Designing a minibinder for a SET domain-containing protein from Burkholderiales

Target sequence: MGRAKDSSLKDELVEVRSSSVHGKGVFAKLAIRSGAVLGAYTGRRYTLDEVTKVSWNNSLTYLFELSDGTFIDGQAGGNPTRHLNHACEPNCEAYEARAADGGLTVKFRTTRSIRAGEELFLDYCLSIDEQDDSQDYPCHCGGRSCRGTMVGQAE

Starting binder: DPPDALAGLPPDGRFIPVERIRPLNDGGSITTERAYAINASNMTDEEVQAKLAALLERSAEERRALQ

In silico complex, binder last:
Amino acid sequence: MGRAKDSSLKDELVEVRSSSVHGKGVFAKLAIRSGAVLGAYTGRRYTLDEVTKVSWNNSLTYLFELSDGTFIDGQAGGNPTRHLNHACEPNCEAYEARAADGGLTVKFRTTRSIRAGEELFLDYCLSIDEQDDSQDYPCHCGGRSCRGTMVGQAE
Amino acid sequence: DPPDALAGLPPDGRFIPVERIRPLNDGGSITTERAYAINASNMTDEEVQAKLAALLERSAEERRALQ
């Protein structure tokens, strides 16, 4: 009984495959009900001071900022949640939860029923620098309500 | 219609999306409120690190203001 963490996406529910959208993606292996917990975002925890000192290149992949002001960076190593792609009409979401030790963690859950074989998506809702153009981050997710960009709408 | 959501990121970009999770409230769940990206196409590693630091400090400041 030596496993130190229950860290990954639930292998019975999802898998990583090549995505027709881009790169790799996370796909449902079977039908999944709305509200099902898909797994936890695992990775190294940082304070603000620590994260600003980490070498940018290849040392960080995807940060979640938690309500206590800390950050989690998912690292390579079998945590497939880092492969969740963007869609403007997403079918899952990240949320903050308490781990068994009482600390904060990030989990993922479906926001609707998912069919077997369907790709899972978050809405990244990017905020970009004032000098950047939202059209440099185009979205072609194909959804009926696609914004044309991964950048979130103001207000 | 073929989806192409990820093809939007510049191929030479170094993007670190930062997703801010809204604080837990009395009823529990928190949805991603905002994410940030840095387009690093024309920056040195030092410039990217400085911009990331400024972005993260701004994000923390905004979170405190929303409390």

All structures and outcomes here are model predictions, and experiments could tell a different story.

1. The first mutant was Phe15→Leu + Leu52→Ala + Ser59→Glu. The starting binder, serving as the baseline, could not be placed reliably on the target, so the old contacts were unknown. The changes left the predicted hold looser. The mutant's placement was also uncertain, so contacts offered no explanation.

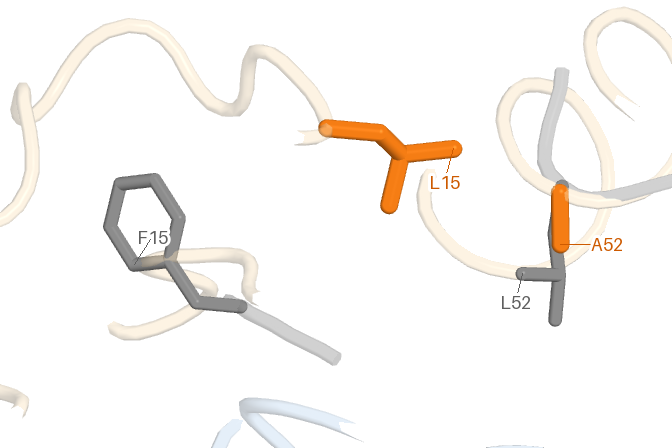
Phe15→Leu and Leu52→Ala, with the old binder overlaid on the new pose, old side chains gray and new ones orange; target residues, blue in these close-ups, are too distant to appear. Here and below, any dashes link polar atoms that lie close in one sampled model; the discussion ignores those that don't recur across predictions.

2. Pro3→Ala + Ile21→Ala + Thr31→Ser changed three loop residues with no known partners. Introduced into the baseline, they produced no net change in predicted binding. The binding mode stayed unresolved.

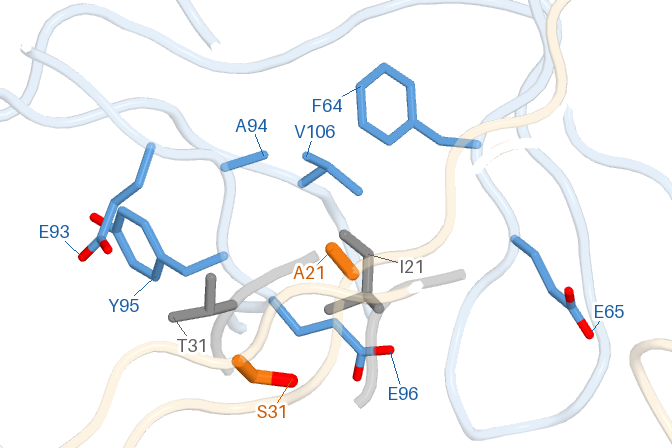
Ile21→Ala and Thr31→Ser, with target Phe64, Glu65, Tyr95 and Val106.

3. Asp4→Glu + Ala5→Val + Ala35→Leu also fell in loops with undefined contacts. The computed verdict was neutral. Larger side chains here did not settle the binder into place.

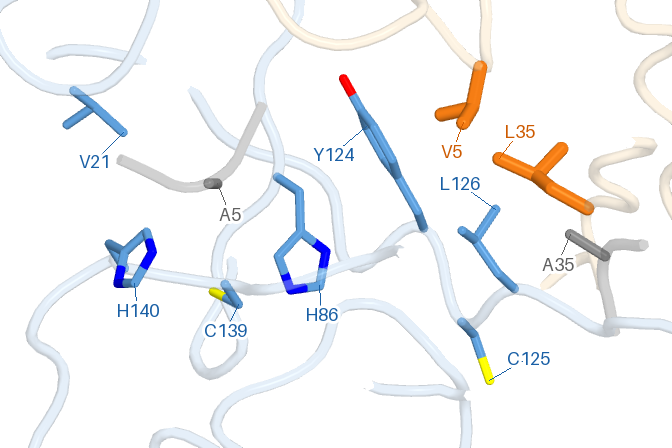
Ala35→Leu and Ala5→Val, with target His86, Tyr124, Cys125 and Leu126.

4. Phe15→Glu + Tyr36→Trp + Arg63→Glu altered both strands and the helix, again without known partners. The modelled hold was looser than the baseline's. The mutant added considerable negative charge, but without a trustworthy pose the cause was unclear.

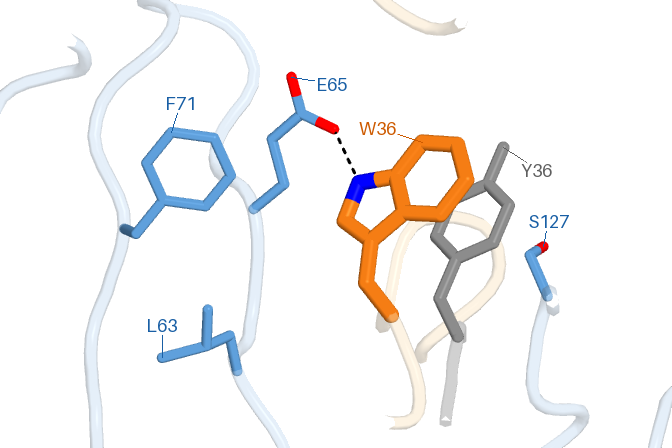
Tyr36→Trp, with target Leu63, Glu65, Phe71 and Ser127.

5. Thr32→Phe replaced a single loop residue whose contacts were unknown. It made no net difference to predicted binding, and the ring brought no dependable pose.

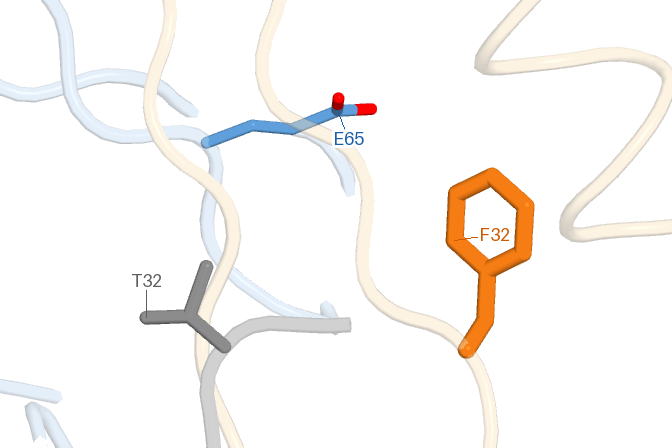
Thr32→Phe beside target Glu65, with the old binder overlaid on the new pose.

6. Arg34→Phe + Tyr36→Glu + Arg63→Glu removed two positive charges and an aromatic ring, none with established partners. The prediction was a setback, still without a reliable pose. Arg63→Glu had now appeared in two weaker mutants, though never alone.

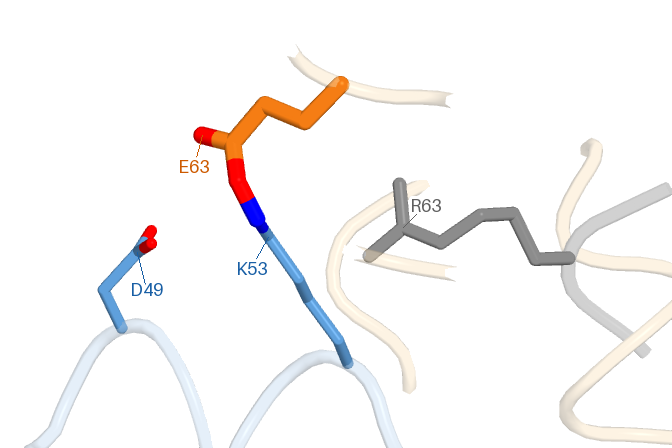
Arg63→Glu near target Asp49 and Lys53, with the old binder overlaid on the new pose.

7. Phe15→Leu + Val18→Lys + Ile21→Thr changed hydrophobic residues in and just after the first strand, their contacts undetermined. The predicted hold loosened, and placement remained uncertain. All three mutants replacing Phe15 had fared worse, but each carried other changes.

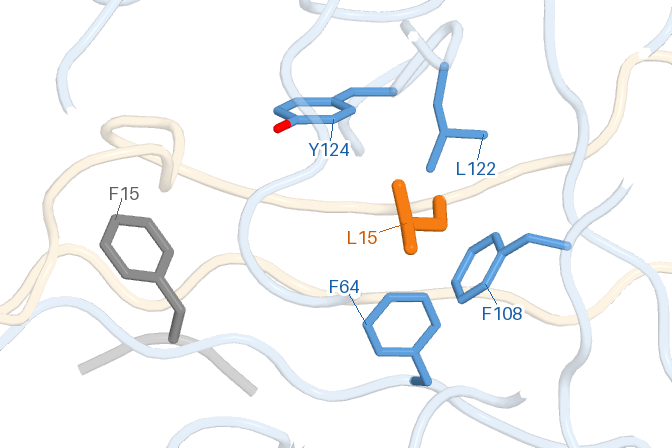
Phe15→Leu near target Phe64, Phe108, Leu122 and Tyr124, with the old binder overlaid on the new pose.

8. Pro17→Leu replaced a first-strand residue that likewise had no assignable contacts. It produced a large gain in predicted binding and became the baseline. The binder now had a credible pose, with Leu17 making backbone hydrogen bonds to target Thr61 and Leu63 and packing against Leu60, Tyr62 and Leu126. Proline lacks a backbone NH, so removing it probably let the strand pair with the target, while leucine suited the neighboring hydrophobic patch.

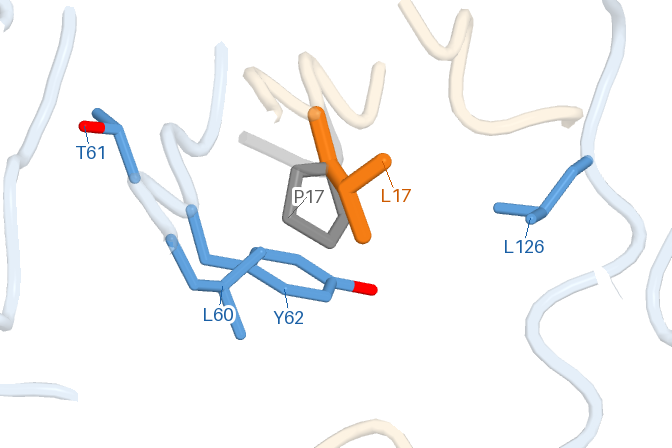
Pro17→Leu, with target Leu60, Thr61, Tyr62 and Leu126.

9. Next came Ile16→Ser + Leu52→Gly + Ala53→Val. Ile16 had rested on target Trp56 and Thr61, Leu52 had grazed Val51, Thr52 and Trp56, and Ala53 had met Thr52. The computed result was a large setback. Ser16 kept only Trp56, Gly52 just brushed it, and Val53 stayed on Thr52. Despite some gains elsewhere, binder Phe15 lost its backbone bond to target Ser59. Reduced hydrophobic packing and a helix-destabilizing glycine were both plausible causes.

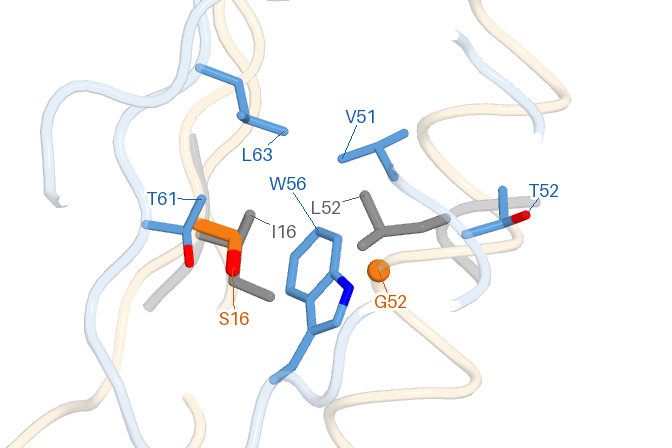
Ile16→Ser and Leu52→Gly, with target Val51, Thr52, Trp56 and Thr61.

10. Ala35→Ile changed a loop residue whose backbone had bonded to target Cys125 and Ser127. The predicted hold stayed as it was. Ile35 added packing on target Tyr124 and Leu126 but lost the Cys125 bond, and binder Ile16 left target Trp56, so gains and losses may have cancelled.

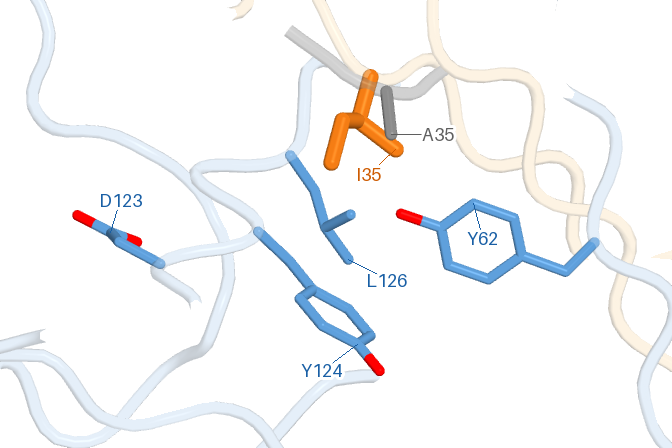
Ala35→Ile, with target Tyr62, Asp123, Tyr124 and Leu126.

11. Pro3→Ala replaced a loop residue with no persistent target contact. It produced no net change in modelled binding. Ala3 only skimmed target His22, probably too lightly to matter.

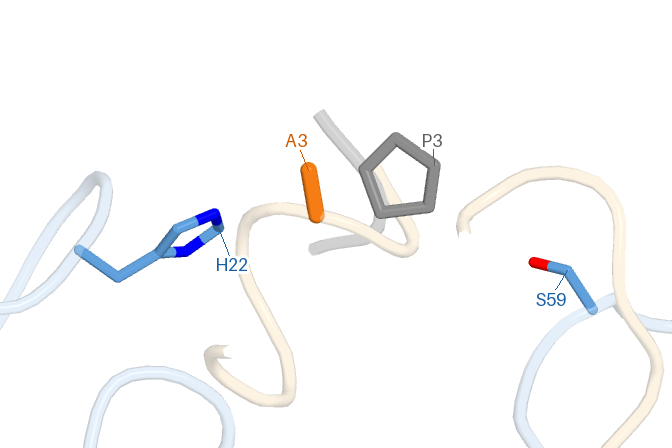
Pro3→Ala, with target His22 and Ser59.

12. In Asp4→Asn + Thr31→Ser + Ala37→Leu, Asp4 had lacked a steady partner and Thr31 had grazed target Glu93 and Ala94. Ala37, in the second strand, had packed on target Leu126 and Tyr137 and bonded to the Ser127 backbone. The predicted effect was neutral. Asn4 gained a hydrogen bond to target Asn85, Ser31 made no lasting contact, and Leu37 lost Leu126 while keeping the rest, apparently an even trade.

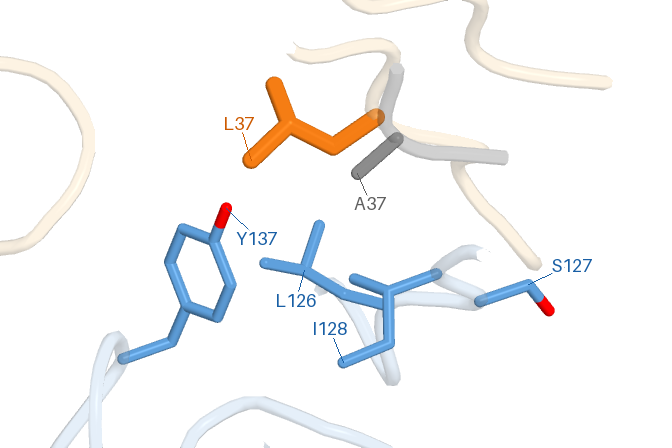
Ala37→Leu, with target Leu126, Ser127, Ile128 and Tyr137.

13. The next mutant was Asp4→Ser + Pro11→Arg + Leu17→His. Asp4 had been free, Pro11 had brushed target Ser59, and Leu17 had paired with the target strand while packing on Leu60, Tyr62 and Leu126. The predicted hold loosened. Ser4 and Arg11 found no steady partners. His17 kept the backbone bonds but exchanged target Leu60 for Tyr124, which binder Leu6 no longer reached. A polar ring may suit this patch less well than leucine, though that change was not isolated.

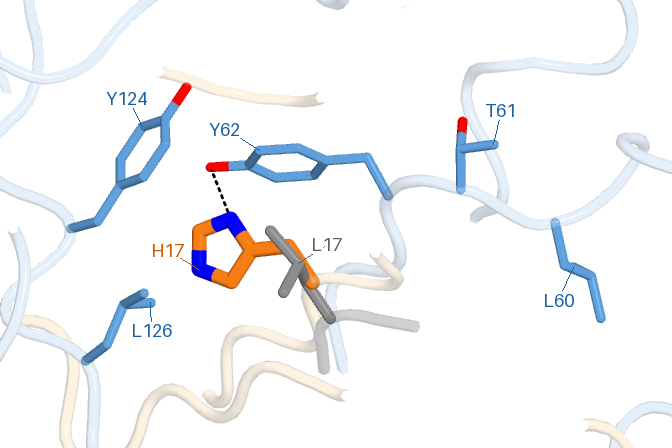
Leu17→His, with target Leu60, Thr61, Tyr62, Tyr124 and Leu126.

14. Ala7→Pro changed a loop residue lying against target His22. Predicted binding was essentially unchanged. Pro7 made the same contact, suggesting that this loop could accommodate proline.

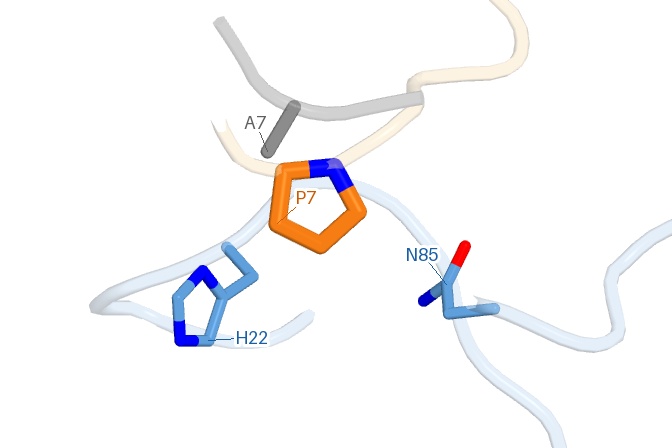
Ala7→Pro, with target His22 and Asn85.

15. In Ile21→Pro + Thr32→Arg + Ser59→Arg, Ile21 had packed on target Phe64, Tyr95, Glu96 and Val106, Thr32 had no stable partner, and helix residue Ser59 had hydrogen-bonded to target Glu65. The prediction was an improvement, and all three entered the baseline. Pro21 additionally reached target Leu66 and Ala94, Arg59 formed a salt bridge with Glu65, and Arg32 stayed unengaged. Binder Arg22 gained a salt bridge to target Glu93 and a backbone bond to Ala94. A better-seated loop and complementary charge could each have contributed.

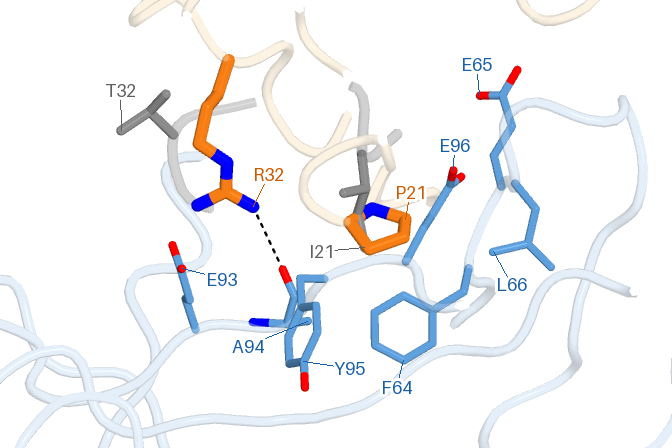
Ile21→Pro and Thr32→Arg, with target Phe64, Glu65, Leu66, Ala94 and Tyr95.

16. Phe15→Tyr + Gly27→Ser + Ala35→Ser followed. Phe15 had bonded to the backbone of target Ser59 and Thr61 and packed on Tyr137, Gly27 had been free, and Ala35 had bonded to the Ser127 backbone. The modelled hold tightened, making this the baseline. Tyr15 kept those contacts and added packing and a hydrogen bond with target Asp136, while neither serine gained a partner. Binder Val18 also met target Glu65 and Phe71. Adding a hydroxyl while keeping the ring was a plausible explanation, though it was not tested alone.

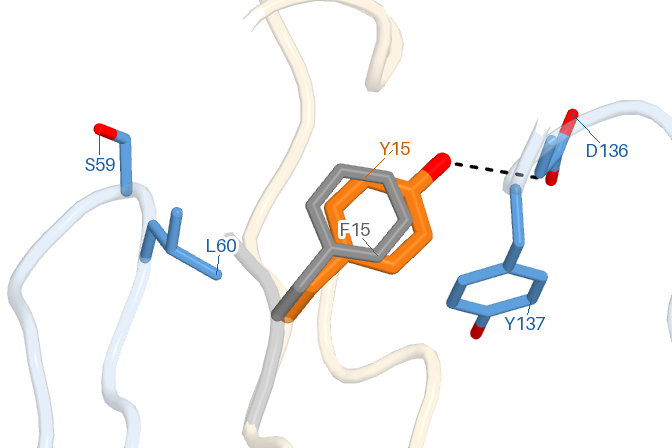
Phe15→Tyr, with target Ser59, Leu60, Asp136 and Tyr137.

17. Glu19→His changed a first-strand residue that had hydrogen-bonded to target Tyr62, packed on Tyr62, Phe64 and Tyr124, and paired with the Leu63 and Glu65 backbone. It produced a loss in predicted binding and was dropped. His19 kept the packing and pairing but lost the Tyr62 hydrogen bond, and binder Tyr15 lost its bond to target Asp136. Binder Arg20 gained a salt bridge to target Glu65, but glutamate's carboxylate was probably the better partner for Tyr62.

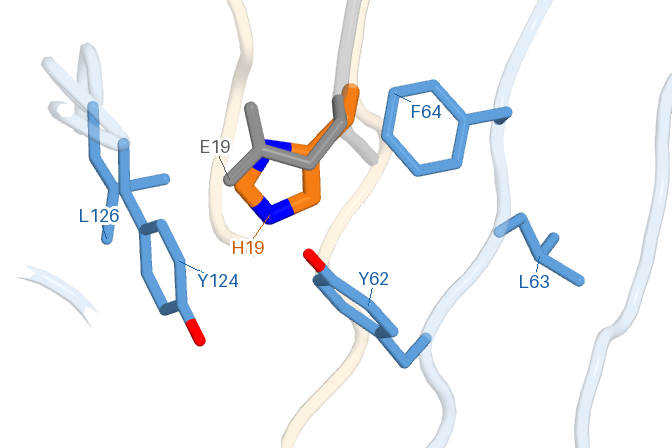
Glu19→His, with target Tyr62, Leu63, Phe64, Tyr124 and Leu126.

The best design was mutant 16, predicted to bind far better than the start and with a confidently modelled interface. It carried Phe15→Tyr + Pro17→Leu + Ile21→Pro + Gly27→Ser + Thr32→Arg + Ala35→Ser + Ser59→Arg.

Final binder: DPPDALAGLPPDGRYILVERPRPLNDSGSITRERSYAINASNMTDEEVQAKLAALLERRAEERRALQ

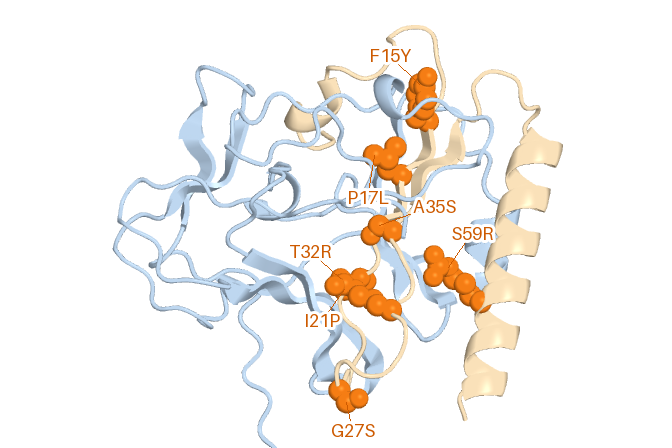
The final complex, with the target pale blue, the binder pale orange and side chains that differ from the start as orange spheres.

Above all, the predictions favored a binder strand at positions 15 to 19 pairing with the target backbone from Ser59 to Glu65. Single changes supported leucine over proline at 17, against target Tyr62 and Leu126, and glutamate over histidine at 19, bonding to Tyr62. Combined changes pointed less firmly to tyrosine at 15 for target Asp136 and Tyr137, a hydrophobic residue at 16 for Trp56, and proline at 21 for Tyr95 and Val106.

Around that strand, the best model paired binder Arg20, Arg22, Arg59 and Arg63 with target Glu96, Glu93 and Glu65, the last shared by both helix arginines. Binder positions 35 and 37 bonded to target Ser127 through their backbones, and extra bulk there brought no predicted gain. Besides proline at 17 and histidine at 19, the predictions cautioned against histidine at 17, shrinking 16 and 52 together, and glutamate at 63, though these three were only seen alongside other changes.